# Designing a minibinder for a TraR/DksA zinc finger protein

The surface this binder covers combines helical faces, a long loop and a hydrophobic patch bordered by arginines. It belongs to a TraR/DksA C4-type zinc finger protein from Desulfobacterales. All structures and binding outcomes here come from computation, and none has been measured.

Target sequence: MTKEEKEKLENHIKENIEKLKKDIVSYKQLTRPIAPDNAIGRLTRMEAISSKSINEATLRRAKQTLSKLERVLKMADAPDFGLCRTCEEPIPFRRLMIVPETDLCVECAETVS

Starting binder sequence: DDEEEEIEAEIQILRRKLRILQAALDRNDRETRRLAREFDGEDASDDEVERAIERRESLQESQEDLTRRLEEIEEMLEELERKQ

Modelled complex:
Amino acid sequence: MTKEEKEKLENHIKENIEKLKKDIVSYKQLTRPIAPDNAIGRLTRMEAISSKSINEATLRRAKQTLSKLERVLKMADAPDFGLCRTCEEPIPFRRLMIVPETDLCVECAETVS
Amino acid sequence: DDEEEEIEAEIQILRRKLRILQAALDRNDRETRRLAREFDGEDASDDEVERAIERRESLQESQEDLTRRLEEIEEMLEELERKQ
């Protein structure tokens, strides 16, 4: 990875972190319990359960992604920066630009699914 | 009465919109995860990489927008329930 590519990636990661922090604030508002006077009564029980489940999953995934981005940024100067966690091969720069939080090459990422 | 029927009709419209938004959020999340698992980047042209970055960003923006719209619908439903 060139010095220019690394700088571009680090700036991209920082931008993603800031945006994601804002998203997480928004998502936390949607996972709060509904007060009784704001009533589930017009939502069916299943609609309320489904909405809450979707929002909790969204928040959980956002927090996981933020944690991964912060870890990648902290390790930007490490000698193993940009290597796949499993096979230790370099992750392509272009993949890191699209999925900056990843620590897996595409082959290893597909086997974990 | 007629006012009560109008409120109930509006509630049913909002509930339909809520279900549509919930489905859209689920599809958006699945596409985001699929892109993260499948995009290699190695053989992609600069234009393909740029489009993939924009796609990822568009999905993130859509997730945020849909989440806010879901909250707005829920608030409207809460308001209408207070009128009954």

The binder has 84 residues, forming two helices joined by a loop. That loop and the adjoining helix ends sit against target Arg94, Arg95 and Ile98, while the helices run past target Tyr27, Ile54 and Arg61 toward target Arg42. Each variant makes one substitution in the parent sequence, the best design so far.

## Glutamate 38 to glutamine

Changing glutamate 38 to glutamine in the first helix decreases predicted affinity. The glutamate only grazes target Val106 and Glu110, and the variant cannot be placed reliably on the target. Such light contacts do not explain the loss. The parent sequence stays.

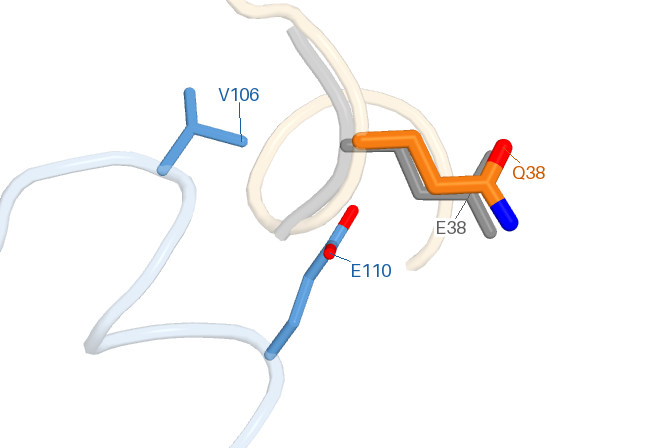
Glutamate 38 (gray) to glutamine (orange), with target Val106 and Glu110 in blue. Throughout, dashed lines are the polar contacts of just the one model drawn; the text follows the consensus of the predictions, so the two can differ.

## Glutamate 81 to aspartate

Predicted affinity increases on changing glutamate 81 to aspartate, late in the second helix. Both acids hydrogen-bond to the backbone of target Arg42, but packing moves from target Arg42 to Gly41. Aspartate is one methylene shorter and may fit this loop more comfortably while keeping the bond. Asp81 is carried forward.

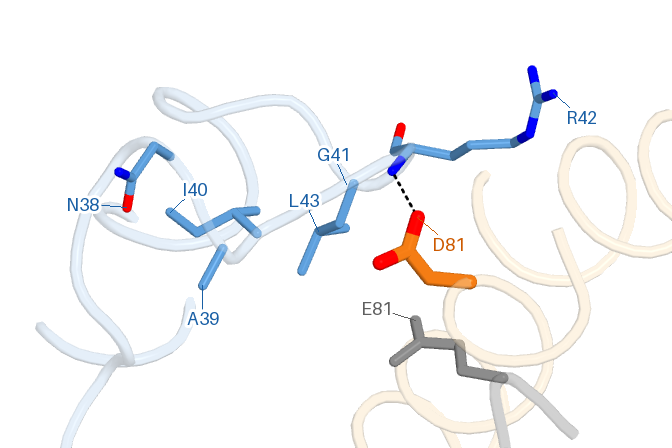
Glutamate 81 to aspartate, beside the target stretch from Asn38 to Leu43.

## Leucine 70 to phenylalanine

In the second helix, leucine 70 to phenylalanine decreases predicted affinity. The leucine brushes target Ser51 and Asn55, whereas the ring rests against target Ser51 and Ile54, and binder Glu71 gains a hydrogen bond to target Asn55. These added contacts leave the decrease unexplained, a reminder that more contact need not mean a better fit. The variant is set aside.

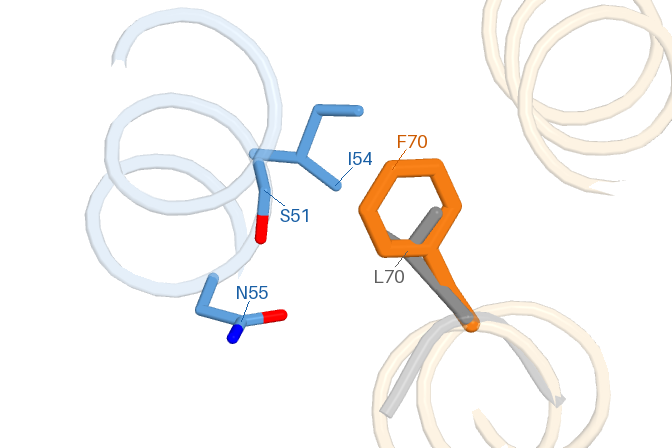
Leucine 70 to phenylalanine, with target Ser51, Ile54 and Asn55.

## Glutamate 8 to lysine

Glutamate 8 to lysine, early in the first helix, brings a large decrease in predicted affinity. The glutamate forms a salt bridge with target Arg42. The variant has no dependable modelled placement, but replacing an attraction with two neighbouring positive charges is a plausible cause. Glu8 is retained.

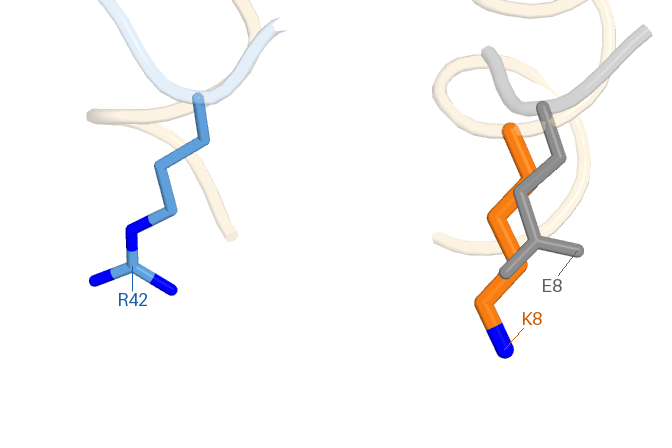
Glutamate 8 to lysine, with target Arg42.

## Arginine 33 to glutamate

With arginine 33 to glutamate in the first helix, predicted affinity decreases. The binder's arginine lies near target Arg61, so reversing its charge might seem helpful. Yet the glutamate finds no lasting partner on the target, and the contacts do not show why it fares worse. The parent sequence keeps Arg33.

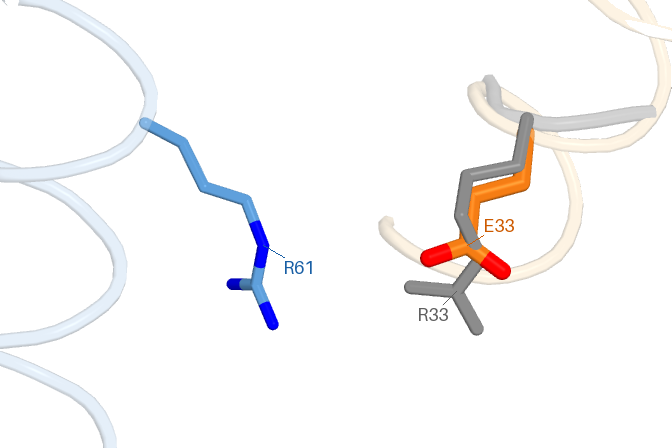
Arginine 33 to glutamate, with target Arg61.

## Serine 45 to phenylalanine

Predicted affinity decreases sharply for serine 45 to phenylalanine in the connecting loop. Either side chain only skims target Arg94. Elsewhere, binder Gln22 and Glu71 gain hydrogen bonds, while binder Thr67 loses its packing against target Tyr27. These changes offer no clear explanation. Serine just before a helix often caps it, so the cost may lie in the binder's own fold. Ser45 stays.

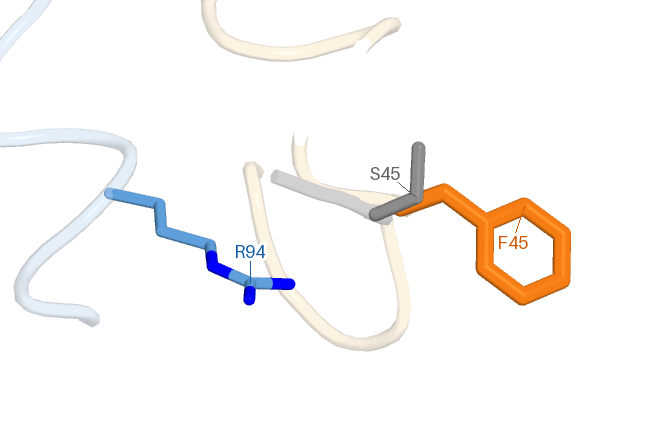
Serine 45 to phenylalanine, with target Arg94.

## Valine 49 to tyrosine

Valine 49 to tyrosine, early in the second helix, increases predicted affinity. Valine lies against target Arg94, while tyrosine reaches both target Arg94 and Met97. A broad ring plausibly suits these long, flexible side chains.

The binder also shifts on the target. Among other changes, its Arg15 exchanges a salt bridge with target Glu47 for packing against target Thr44, and its Ile53 leaves target Met97. The benefit may therefore extend beyond the ring's own contacts. Tyr49 joins Asp81 in the parent sequence.

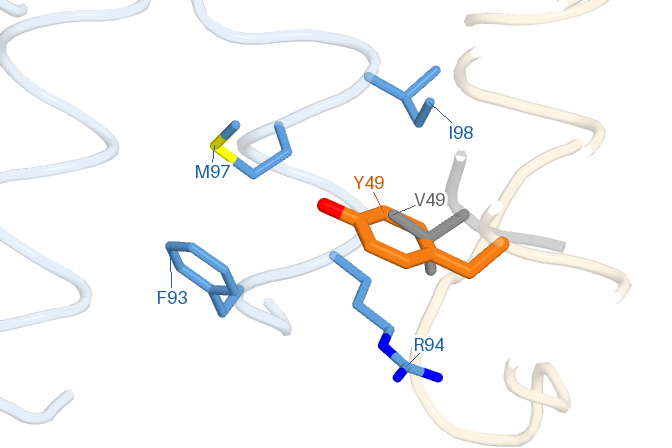
Valine 49 to tyrosine, with target Phe93, Arg94, Met97 and Ile98.

## Aspartate 29 to tyrosine

Aspartate 29 to tyrosine in the first helix leaves predicted affinity about the same. Tyrosine preserves the packing against target Arg61 but gives up the salt bridge. Gains elsewhere, including a hydrogen bond from binder Gln63 to target Asp23, may offset this and other losses. The substitution is not adopted.

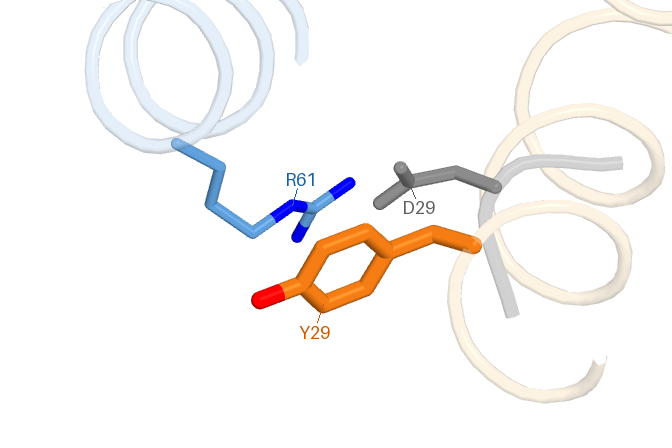
Aspartate 29 to tyrosine, with target Arg61.

## Glutamine 22 to phenylalanine

Predicted affinity holds roughly steady with glutamine 22 to phenylalanine, also in the first helix. Glutamine hydrogen-bonds to target Ser51, while the ring lies against target Leu30, Ser51 and Asn55. Binder Glu64 also loses its salt bridge to target Lys19. Wider packing seems to balance the lost polar contacts, and Gln22 remains.

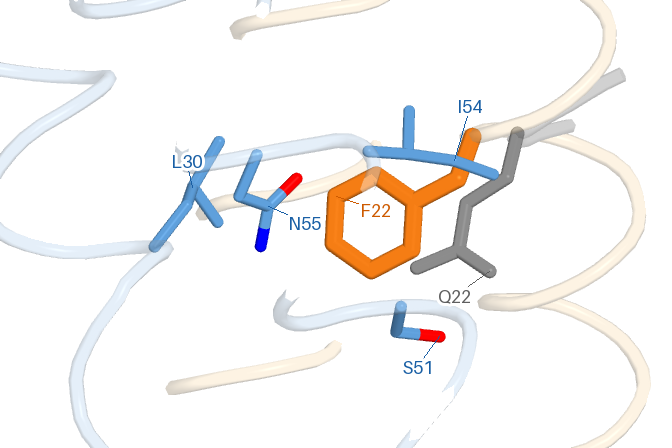
Glutamine 22 to phenylalanine, with target Leu30, Ser51, Ile54 and Asn55.

## Glutamate 71 to serine

Shortening glutamate 71 to serine in the second helix makes little difference to predicted affinity. Glutamate hydrogen-bonds to target Ser26 and rests against it and target Leu30, but serine scarcely reaches either. Those contacts appear dispensable here. The parent sequence is unchanged.

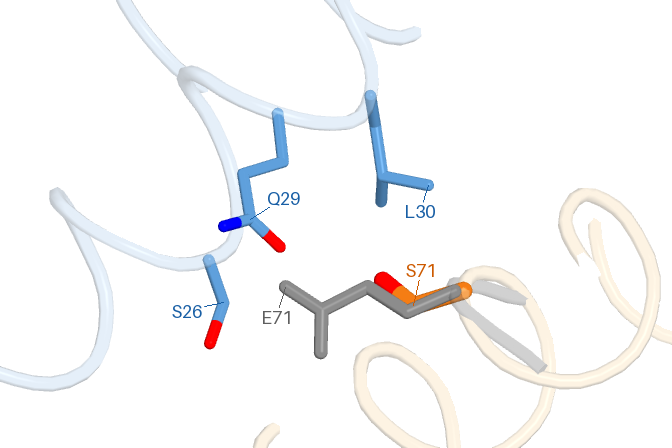
Glutamate 71 to serine, with target Ser26, Gln29 and Leu30.

## Glutamine 84 to histidine

At the binder's last residue, glutamine 84 to histidine leaves predicted affinity essentially level. Glutamine has no persistent target contact in the parent sequence, whereas histidine meets target Ile40. A contact from a presumably mobile chain end may be worth little. Gln84 is kept.

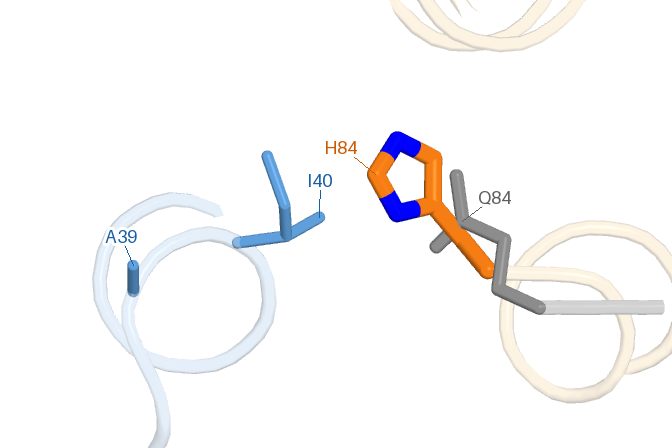
Glutamine 84 to histidine, with target Ala39 and Ile40.

## Glutamine 63 to valine

A large decrease in predicted affinity follows glutamine 63 to valine, midway along the second helix. Glutamine hydrogen-bonds to target Tyr27, and the variant's position on the target is uncertain. Valine's side chain cannot make that bond, and its branched shape is less favorable in helices, so either effect could contribute. Gln63 stays.

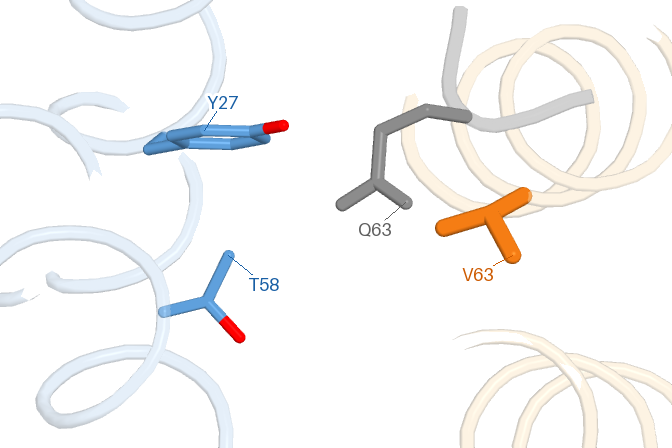
Glutamine 63 to valine, with the variant overlaid on the parent's pose beside target Tyr27 and Thr58.

## Glutamate 42 to aspartate

Predicted affinity hardly moves with glutamate 42 to aspartate in the binder's loop. Both acids sit against target Pro92, suggesting that either length serves, although binder Gln60 loses its packing with target Lys19. The substitution is not carried forward.

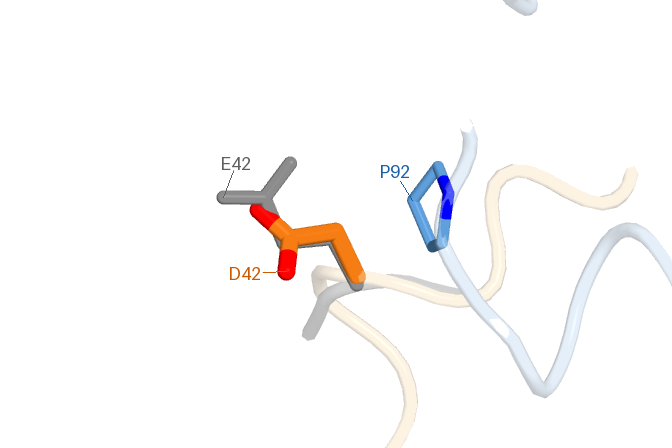
Glutamate 42 to aspartate, with target Pro92.

## Tyrosine 49 to alanine

Trimming tyrosine 49 to alanine decreases predicted affinity. Alanine still touches target Arg94 but no longer reaches target Met97, and contacts rearrange elsewhere. Valine also lacked that reach, which supports the inference that spanning both target residues is useful. Tyr49 is retained.

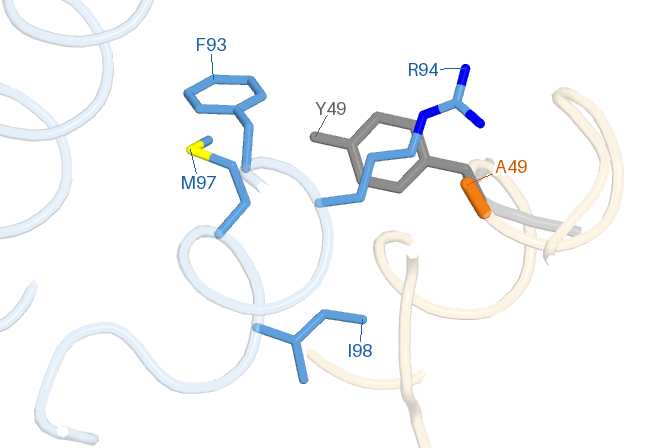
Tyrosine 49 to alanine, with target Phe93, Arg94, Met97 and Ile98.

## Glutamate 64 to leucine

For glutamate 64 to leucine in the second helix, predicted affinity decreases. Glutamate forms a salt bridge with target Lys19, despite lying near the negative target Asp23. Leucine instead nestles against target Leu20, Asp23, Tyr27 and Ala62, and the binder shifts. The new packing apparently fails to repay the lost salt bridge and the contacts given up by binder Arg33 and Gln60. Glu64 remains.

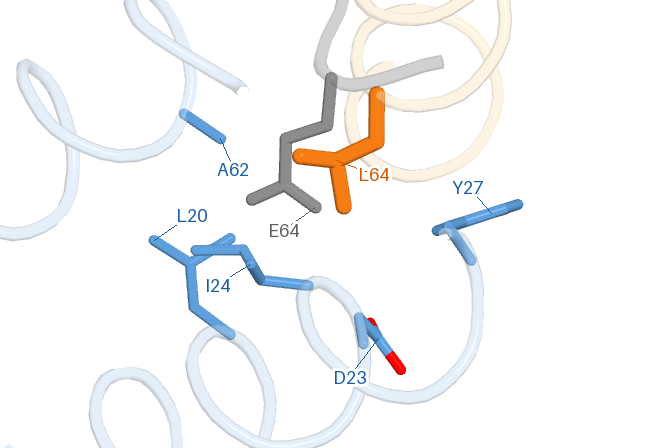
Glutamate 64 to leucine, with the parent binder overlaid on the new pose beside target Leu20, Asp23, Tyr27 and Ala62.

## Phenylalanine 39 to glutamate

Phenylalanine 39 to glutamate in the connecting loop greatly decreases predicted affinity. The phenylalanine lies against target Arg94, Arg95 and Ile98, and its backbone hydrogen-bonds to target Arg95. No trustworthy arrangement emerges for the variant. Despite its positive charges, this patch probably needs a nonpolar partner for the isoleucine and the arginines' hydrocarbon stems. The parent sequence keeps Phe39.

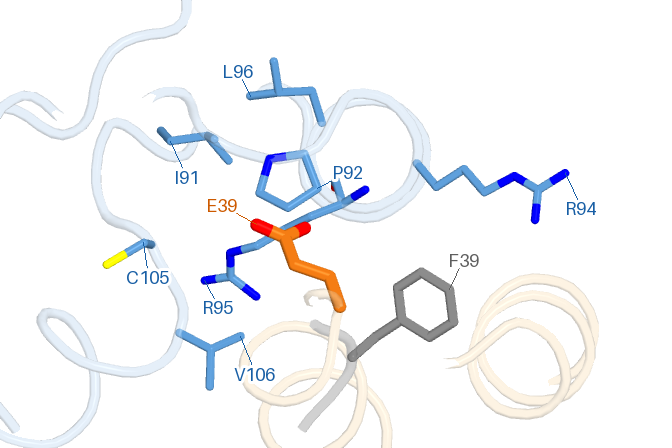
Phenylalanine 39 to glutamate, with the variant overlaid on the parent's pose near target Pro92, Arg94, Arg95 and Val106.

## Leucine 70 to phenylalanine, with tyrosine 49 present

Leucine 70 to phenylalanine now produces a large increase in predicted affinity. Here leucine rests against target Leu30, and the ring keeps that contact while adding target Ser53 and Ile54. The first helix adjusts too: binder Arg15 hydrogen-bonds to target Ser51, binder Leu18 meets target Ser53, and binder Gln22 moves its hydrogen bond from target Ser51 to the backbone of target Asn55. Binder Arg19 loses a salt bridge with target Glu47.

The only sequence difference from the earlier attempt is Tyr49, far along the same helix. The shift that accompanied it plausibly gives the ring a better seat, so a substitution's value can depend on a distant residue. Phe70 is carried forward.

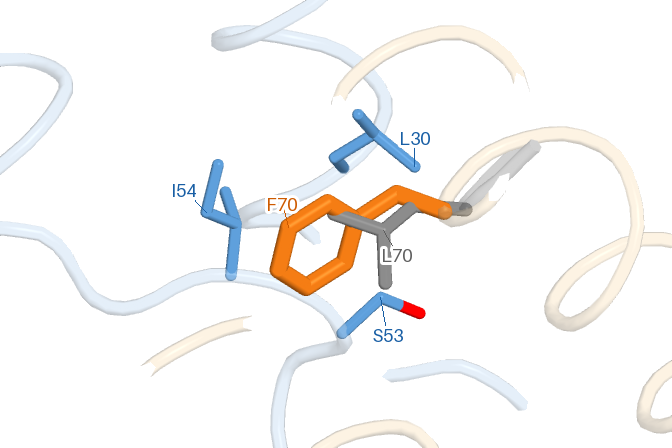
Leucine 70 to phenylalanine, with target Leu30, Ser53 and Ile54.

## What this target wants from a binder

The best design combines Tyr49, Phe70 and Asp81. Its predicted affinity is far above that of the start, and its interface is modelled with confidence.

Final binder sequence: DDEEEEIEAEIQILRRKLRILQAALDRNDRETRRLAREFDGEDASDDEYERAIERRESLQESQEDLTRRFEEIEEMLEELDRKQ

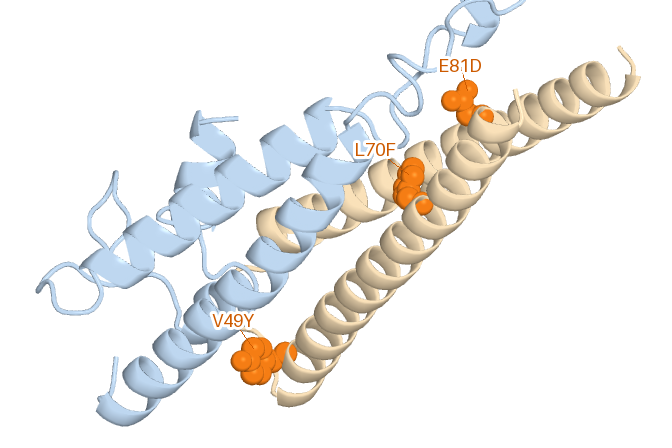
The final complex, with the target pale blue, the binder pale orange and the side chains that differ from the start as orange spheres.

The predictions favor aromatic side chains at three binder positions: Phe39 against target Arg94, Arg95 and Ile98; Tyr49 across target Arg94 and Met97; and, with Tyr49 present, Phe70 against target Leu30, Ser53 and Ile54. They also favor a hydrogen-bonding glutamine at binder position 63 facing target Tyr27, a short acid at 81, and glutamates at 8 and 64, although those two show no steady contact in the final model. Binder positions 22, 29, 42, 71 and 84 each tolerate the one alternative tried.

The predictions argue against reversing the binder's charge at 8 or 33, neutralizing Glu38, putting an acid at 39 or a bulky ring at 45, shrinking Tyr49, and replacing Gln63 or Glu64 with aliphatic side chains.